# Mutations in a nanobody designed against an eL8/eL30/eS12/Gadd45 domain protein

The target is ribosomal protein eL8/eL30/eS12/Gadd45 domain-containing protein.

Target sequence: MITTKQRLLQLLGLAQRASKIVSGEPQVLTAIRTQSAKLVFVGSDSGQATAKKIRDKCHYYQIDITEALSKQELSMALGRKRTVIAVVDQGFAKKMAQLVNQMQTG

Starting nanobody (VHH), numbered sequentially along the chain: EVQLVESGGGVVQPGRSLRLSCAASGFPFGRYKMHWVRQAPGKGLEWIGNIWADGETFYNPSLKSLVTISRDDSTNTLYLQMNSLRAEDTAIYYCARLFGLFFGMDYWGKGTLVTVSS

All structures and binding effects described here are computed, not measured.

1. The thing to know about combining H35L, D54W, E56D and L101M is that it greatly weakens the predicted interaction relative to the starting design, which remains the baseline. In that design, binder D54 and E56 in CDR2 form salt bridges with target K94, L101 in CDR3 rests against target L39, T66, A97 and V100, and H35 grazes target N101. The candidate has no reliable pose. Losing the charge at 54 may contribute, but the mutations cannot be judged separately.

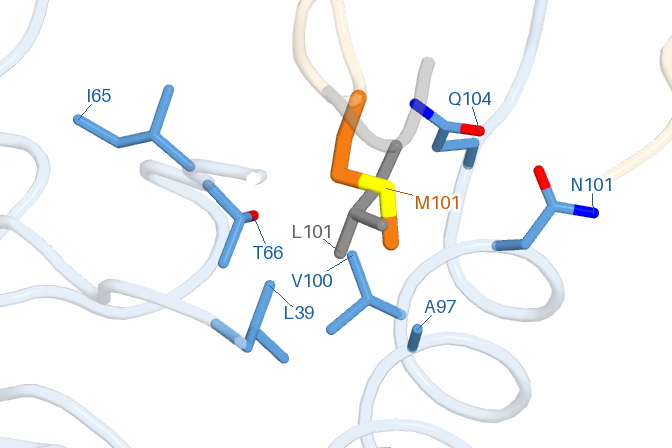
L101M, with the old side chain in gray, the new one in orange, and target residues including L39, T66, A97 and V100 in blue. Dashes in these pictures mark polar contacts in a single prediction; the text counts only contacts that most of the models share.

2. Once E56S, F58Y, G100L and M105S are introduced, the predicted interaction weakens sharply, and the candidate is dropped. In the baseline, binder E56 pairs with target K94, F58 lies against target K94 and Q98, G100 brushes target D64 and I65, and M105 meets target H59. Serine at 56 gives up a charge, and leucine at 100 adds bulk close to the target. Either could matter, but the new pose is too uncertain to tell.

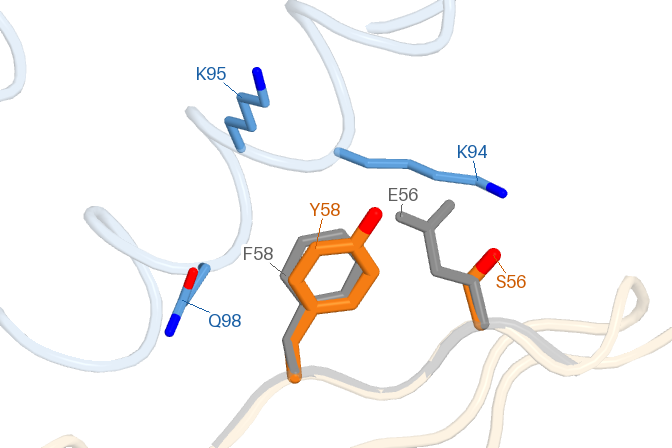
F58Y and E56S overlaid on the baseline pose, beside target K94, K95 and Q98.

3. The variant with F58H, Y59H and L101Y is predicted to bind far worse and is not kept. Binder Y59 hydrogen-bonds to target Q98 through its backbone, which histidine could in principle also do. The likelier costs are a more polar ring at 58 and a bulky tyrosine on the largely nonpolar patch that binder L101 occupies, although no dependable model of the complex confirms this.

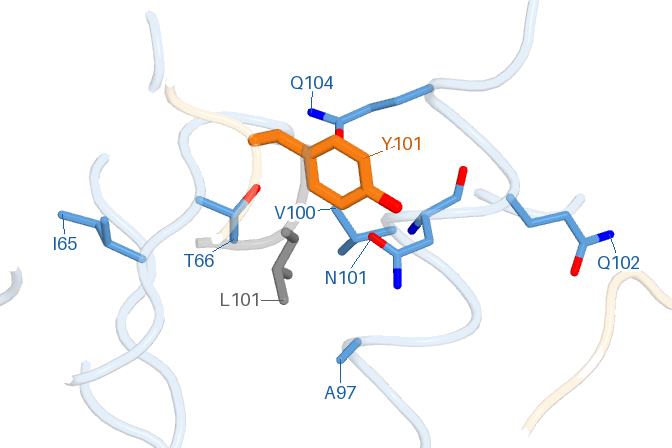
L101Y overlaid on the baseline pose, near target T66, A97 and V100.

4. The binder with Y32N, E56W, F99L and F102T is a much weaker predicted hit than the baseline, which stays. Before mutation, binder Y32 skims target Q62, F99 in CDR3 sits against target C58, H59 and I65, and F102 contacts target Q104. Those aromatic rings go, along with the acid at 56 that pairs with target K94. The new contacts are unresolved, so the cause is open.

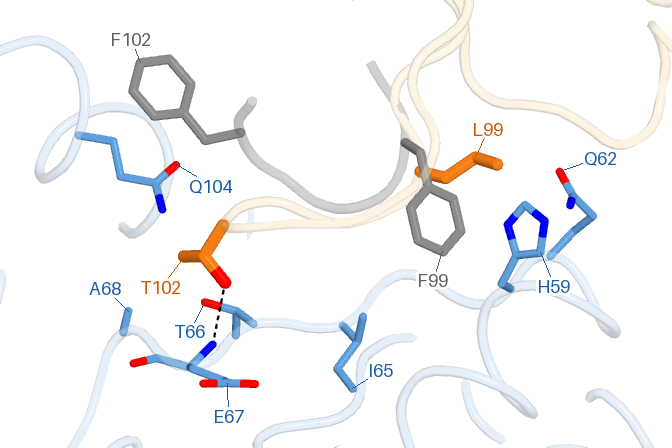
F99L and F102T, with target H59, I65 and Q104.

5. The change is K33Y, and the predicted hold on the target becomes far looser. Binder K33 in CDR1 forms a salt bridge with D64 in a target loop, and with tyrosine there the binder cannot be placed reliably. Because this mutation stands alone, it suggests that the charge pair is an anchor, though the ring may also fit poorly. Lysine stays.

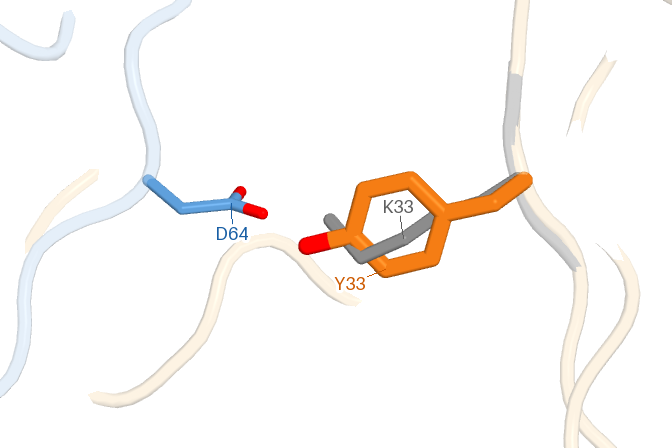
K33Y overlaid on the baseline pose, next to target D64.

6. If K33N, W52Y and F58N are introduced, the predicted verdict for binding is severe impairment, so the baseline is unchanged. Binder W52 normally lies against target K94 and A97, with F58 on the same helix at target K94 and Q98. The candidate finds no convincing pose. Losing binder K33 again is a plausible cause, but the effects of the CDR2 mutations cannot be separated from it.

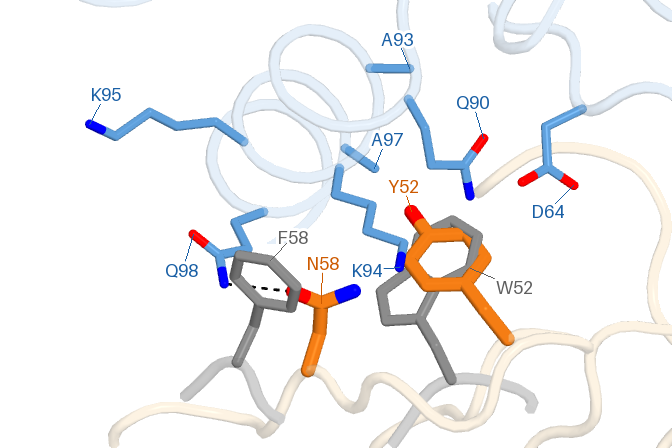
W52Y and F58N, with target K94, A97 and Q98.

7. The main point about E56A, F58M, L101D and F102M is that together they greatly weaken the predicted interaction, and none is kept. Alanine cannot form the salt bridge to target K94, and flexible methionines replace rings that contact target K94, Q98 and Q104. Aspartate at 101 would bring a charge against nonpolar target L39, A97 and V100. That is probably costly, although the candidate's placement is uncertain.

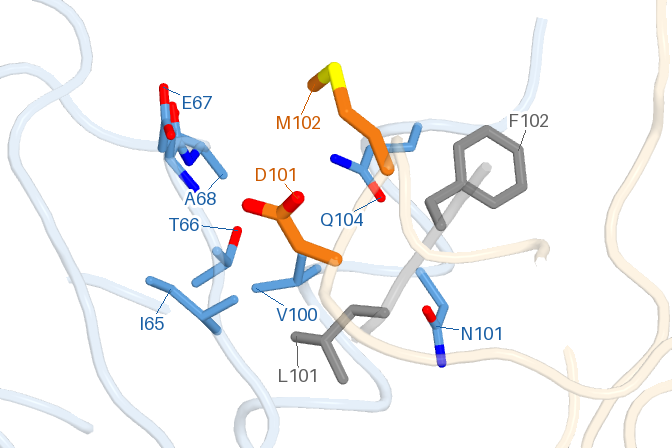
L101D and F102M overlaid on the baseline pose, near target T66, V100 and Q104.

8. Once F99H is introduced, the predicted interaction weakens, though less drastically than in the preceding candidates. The baseline keeps its phenylalanine against target C58, H59 and I65. The smaller, more polar histidine ring may suit that spot less well, but without a trustworthy pose it is unclear whether shape or polarity is responsible.

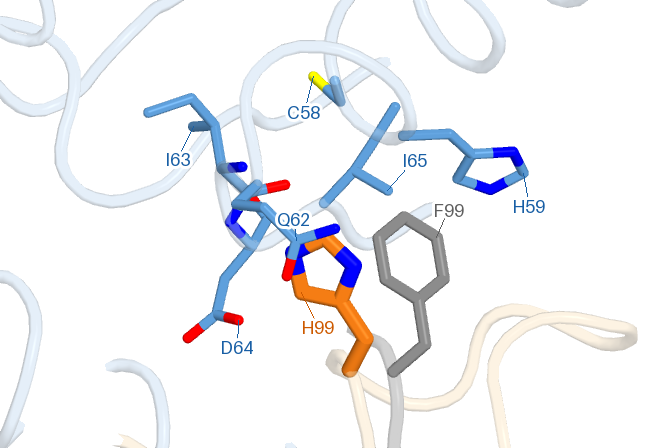
F99H, with target C58, H59 and I65.

9. The variant carrying K33E, F99R, F102T and F103L is predicted to bind far worse and is discarded. Its CDR3 mutations replace rings that meet target C58, H59, I65 and Q104, only lightly in the case of binder F103. No clear pose emerges. Glutamate at 33 would turn the attraction to target D64 into repulsion, an explanation consistent with the other replacements of binder K33.

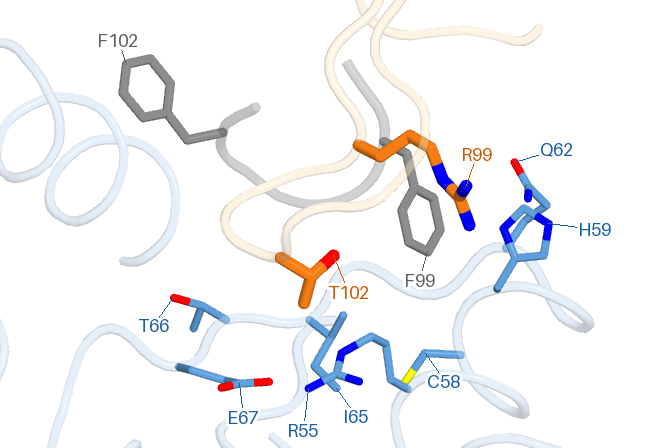
F99R and F102T overlaid on the baseline pose, near target C58, H59, I65 and T66.

10. With D54Y, F58K, F99K and M105I, the binder is a much weaker predicted hit, and the baseline stands. In CDR2, the candidate removes an acidic partner of target K94 and puts a positive charge at 58, where it could repel that same lysine. The CDR3 mutations alter side chains that lie against target H59. The pose is undetermined, so neither loop can be singled out.

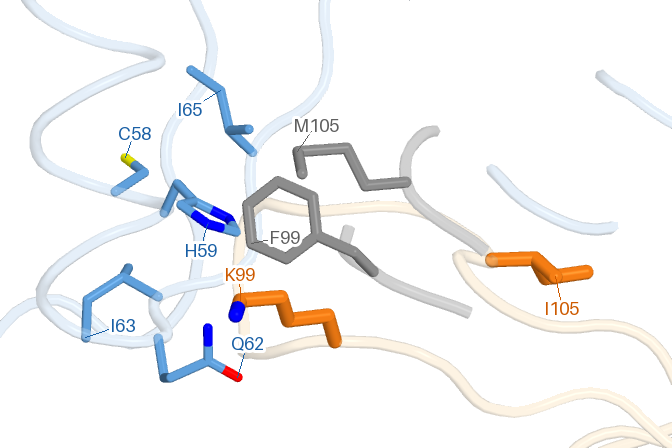
F99K and M105I overlaid on the baseline pose, beside target C58, H59 and Q62.

11. The changes are D54L, F99L, G100Y and F102Y, and the modelled hold is far looser, so they are dropped. Leucine cannot replace the salt bridge from binder D54 to target K94. Tyrosine at 100 may also crowd target D64 and I65 or restrict a loop shape that glycine allows. With positions 99 and 102 changing too, and no reliable structure, both ideas remain tentative.

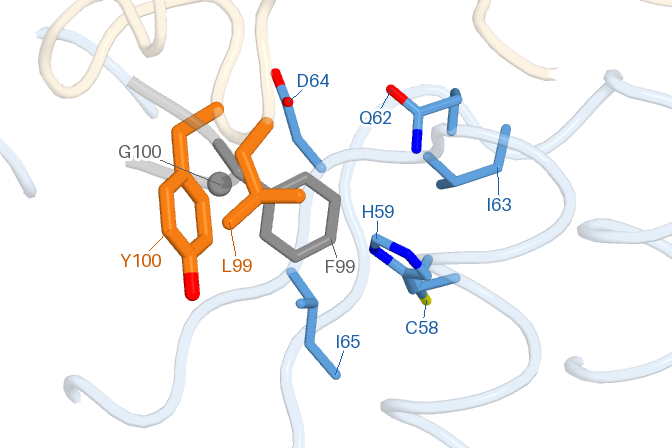
F99L and G100Y, with target H59, D64 and I65.

12. If D54Y, F58Q, F99N and F102T are introduced, binding is expected to be heavily impaired, and the baseline remains. Smaller polar side chains replace the phenylalanines that lie against the target around Q98, H59 and Q104, while binder position 54 loses its charge. The combined loss of packing and charge pairing may be why the binder has no well-defined position.

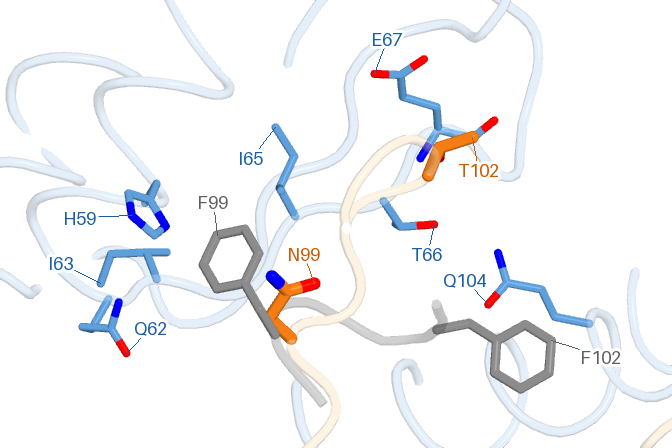
F99N and F102T overlaid on the baseline pose, near target H59, I65 and Q104.

13. The thing to know about H35L, W52Q, Y59L and F99V is that the set greatly weakens the predicted interaction and is not retained. Glutamine removes the aromatic face that binder W52 presents to target K94 and A97, and valine shortens the reach toward target C58, H59 and I65. Binder H35 offers only a glancing contact and Y59 a backbone bond, but their side chains could support the fold. The uncertain pose leaves these possibilities open.

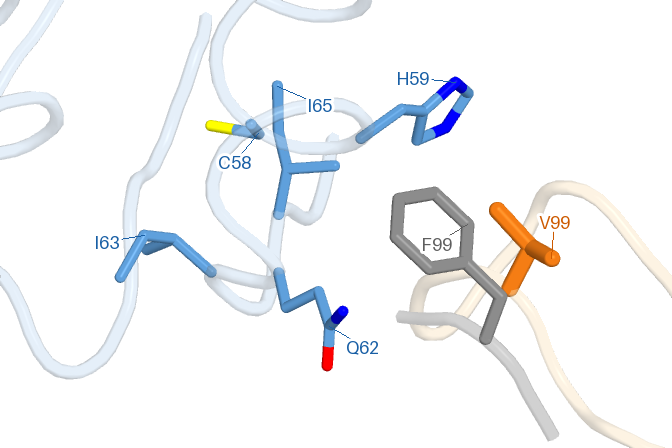
F99V, with target C58, H59 and I65.

14. Once W52Y is introduced alone, the predicted interaction strengthens, and this candidate becomes the baseline. Tryptophan contacts target K94 and A97, whereas tyrosine keeps only the contact with K94. A smaller ring appears sufficient to lie along the lysine, though the contacts do not explain why it does better. The result also suggests that the loss in candidate 6 comes from the accompanying mutations.

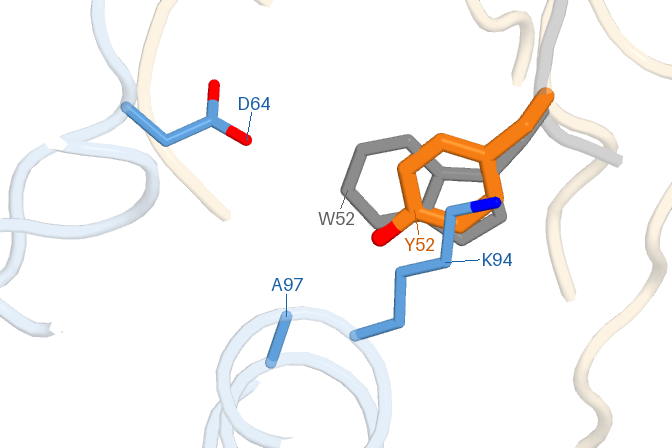
W52Y, with target D64, K94 and A97.

15. The F58I variant of the new baseline is predicted to bind far worse, so phenylalanine stays. Binder F58 spans target K94 and Q98, about a helical turn apart, while the isoleucine version has no dependable pose. Both side chains are hydrophobic, which suggests that the flat shape and reach of the ring matter here.

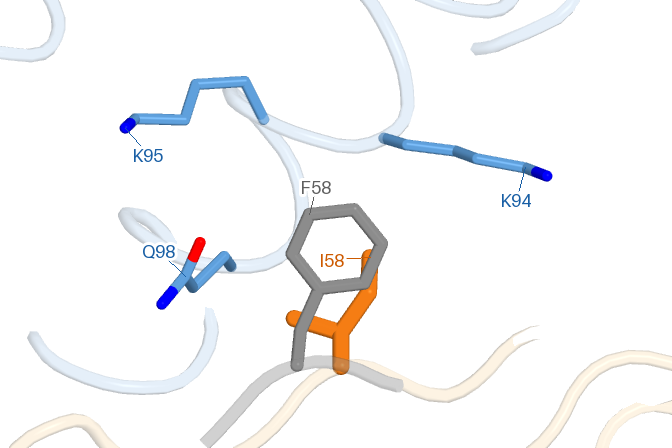
F58I, with target K94, K95 and Q98.

16. The binder with F29I, G30S, E56D and F102S is a stronger predicted hit than the baseline and replaces it. The shorter acid at 56 keeps the salt bridge to target K94. Binder F102 no longer has a steady contact in the W52Y baseline, and serine there just brushes target Q104. CDR1 positions 29 and 30 make no lasting contact before or after. A backbone hydrogen bond also appears between binder L101 and target I65, so CDR3 may be settling differently, but no single mutation can be credited.

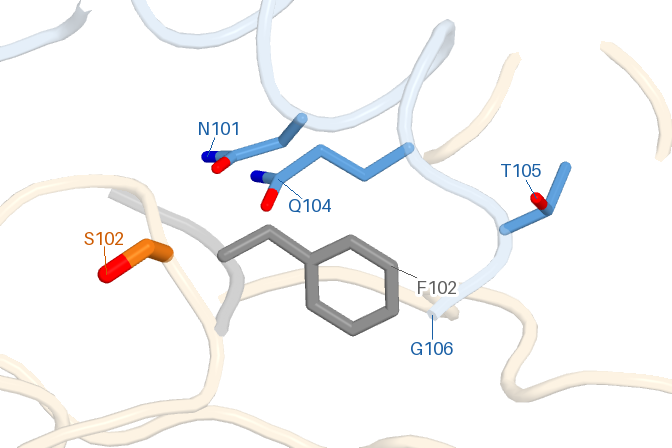
F102S, with target N101, Q104, T105 and G106.

17. The changes are R31D, F99K and D106G, and the predicted hold is tighter, so all are carried forward. Lysine at 99 only grazes target H59, where phenylalanine lies against target C58, H59 and I65. Binder positions 31 and 106 have no persistent target contact in either form, and the backbone bond from binder L101 to target I65 disappears. The contacts do not explain the gain, but a ring at 99 is evidently dispensable in this setting.

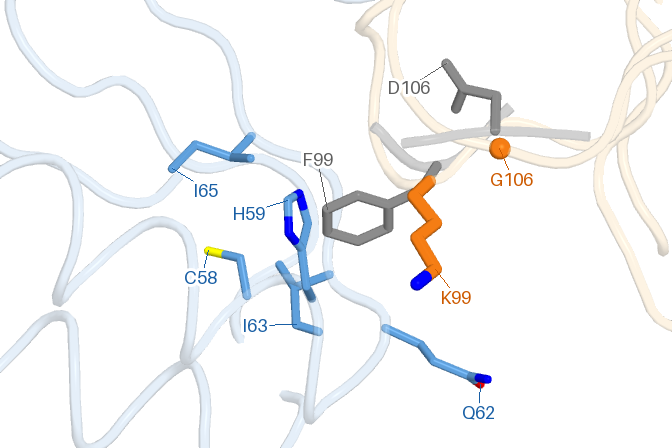
F99K and D106G, with target C58, H59 and I65.

18. If A53S, T57I, G104K and M105S are introduced, the predicted verdict is improvement, and the candidate becomes the baseline. Binder positions 53, 57 and 104 do not engage the target steadily before or after, and serine at 105 gives up what is by now a faint contact with target H59. An indirect effect on the shape of CDR2 or CDR3 is possible, since contacts at the mutated positions offer no explanation.

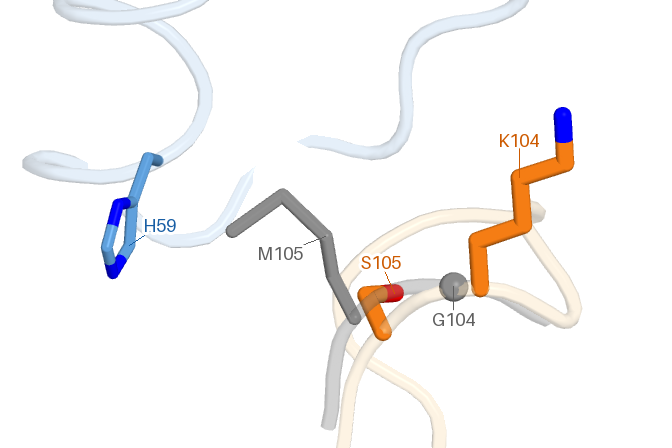
M105S and G104K, with target H59.

Candidate 18 is the best design overall, with far better predicted binding than the start and a confidently modelled interface. It carries F29I, G30S, R31D, W52Y, A53S, E56D, T57I, F99K, F102S, G104K, M105S and D106G.

Final sequence: EVQLVESGGGVVQPGRSLRLSCAASGFPISDYKMHWVRQAPGKGLEWIGNIYSDGDIFYNPSLKSLVTISRDDSTNTLYLQMNSLRAEDTAIYYCARLKGLSFKSGYWGKGTLVTVSS

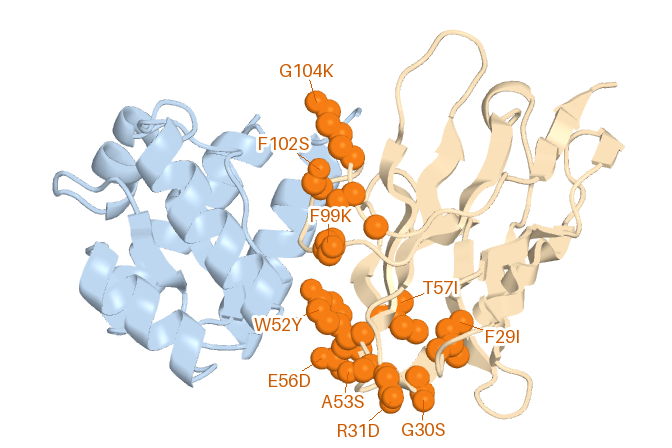
The whole final complex, with the target in pale blue, the binder in pale orange, and side chains that differ from the start as orange spheres.

The predictions favor a binder that surrounds target K94 with acids and aromatic rings. Binder D54 and D56 supply the salt bridges, tyrosine is preferred to tryptophan at 52, and F58 lies across target K94 and Q98. They also favor lysine at binder position 33, opposite target D64. Leucine at 101 covers target L39, D64, T66, A97 and V100, although its replacements, like those of binder D54, are tested only in combinations.

The framework contributes as well, with binder W47 against target Q98 and N101, P61 against target Q102, and L45 bonded backbone to backbone with target T105. Further backbone hydrogen bonds join binder Y59 to target Q98, and binder L101 and F103 to target Q104. Parts of CDR3 accept polar side chains alongside the other retained mutations: serine at 102 and 105, and lysine at 99, which in the final model lies against target H59 and hydrogen-bonds to it.

The clearest mutations to avoid, each predicted to weaken binding on its own, are K33Y, F58I and, less severely, F99H. The combined candidates also argue, less directly, against removing the acid at binder position 54 or 56, adding bulk at G100, or putting a charged or aromatic side chain at 101.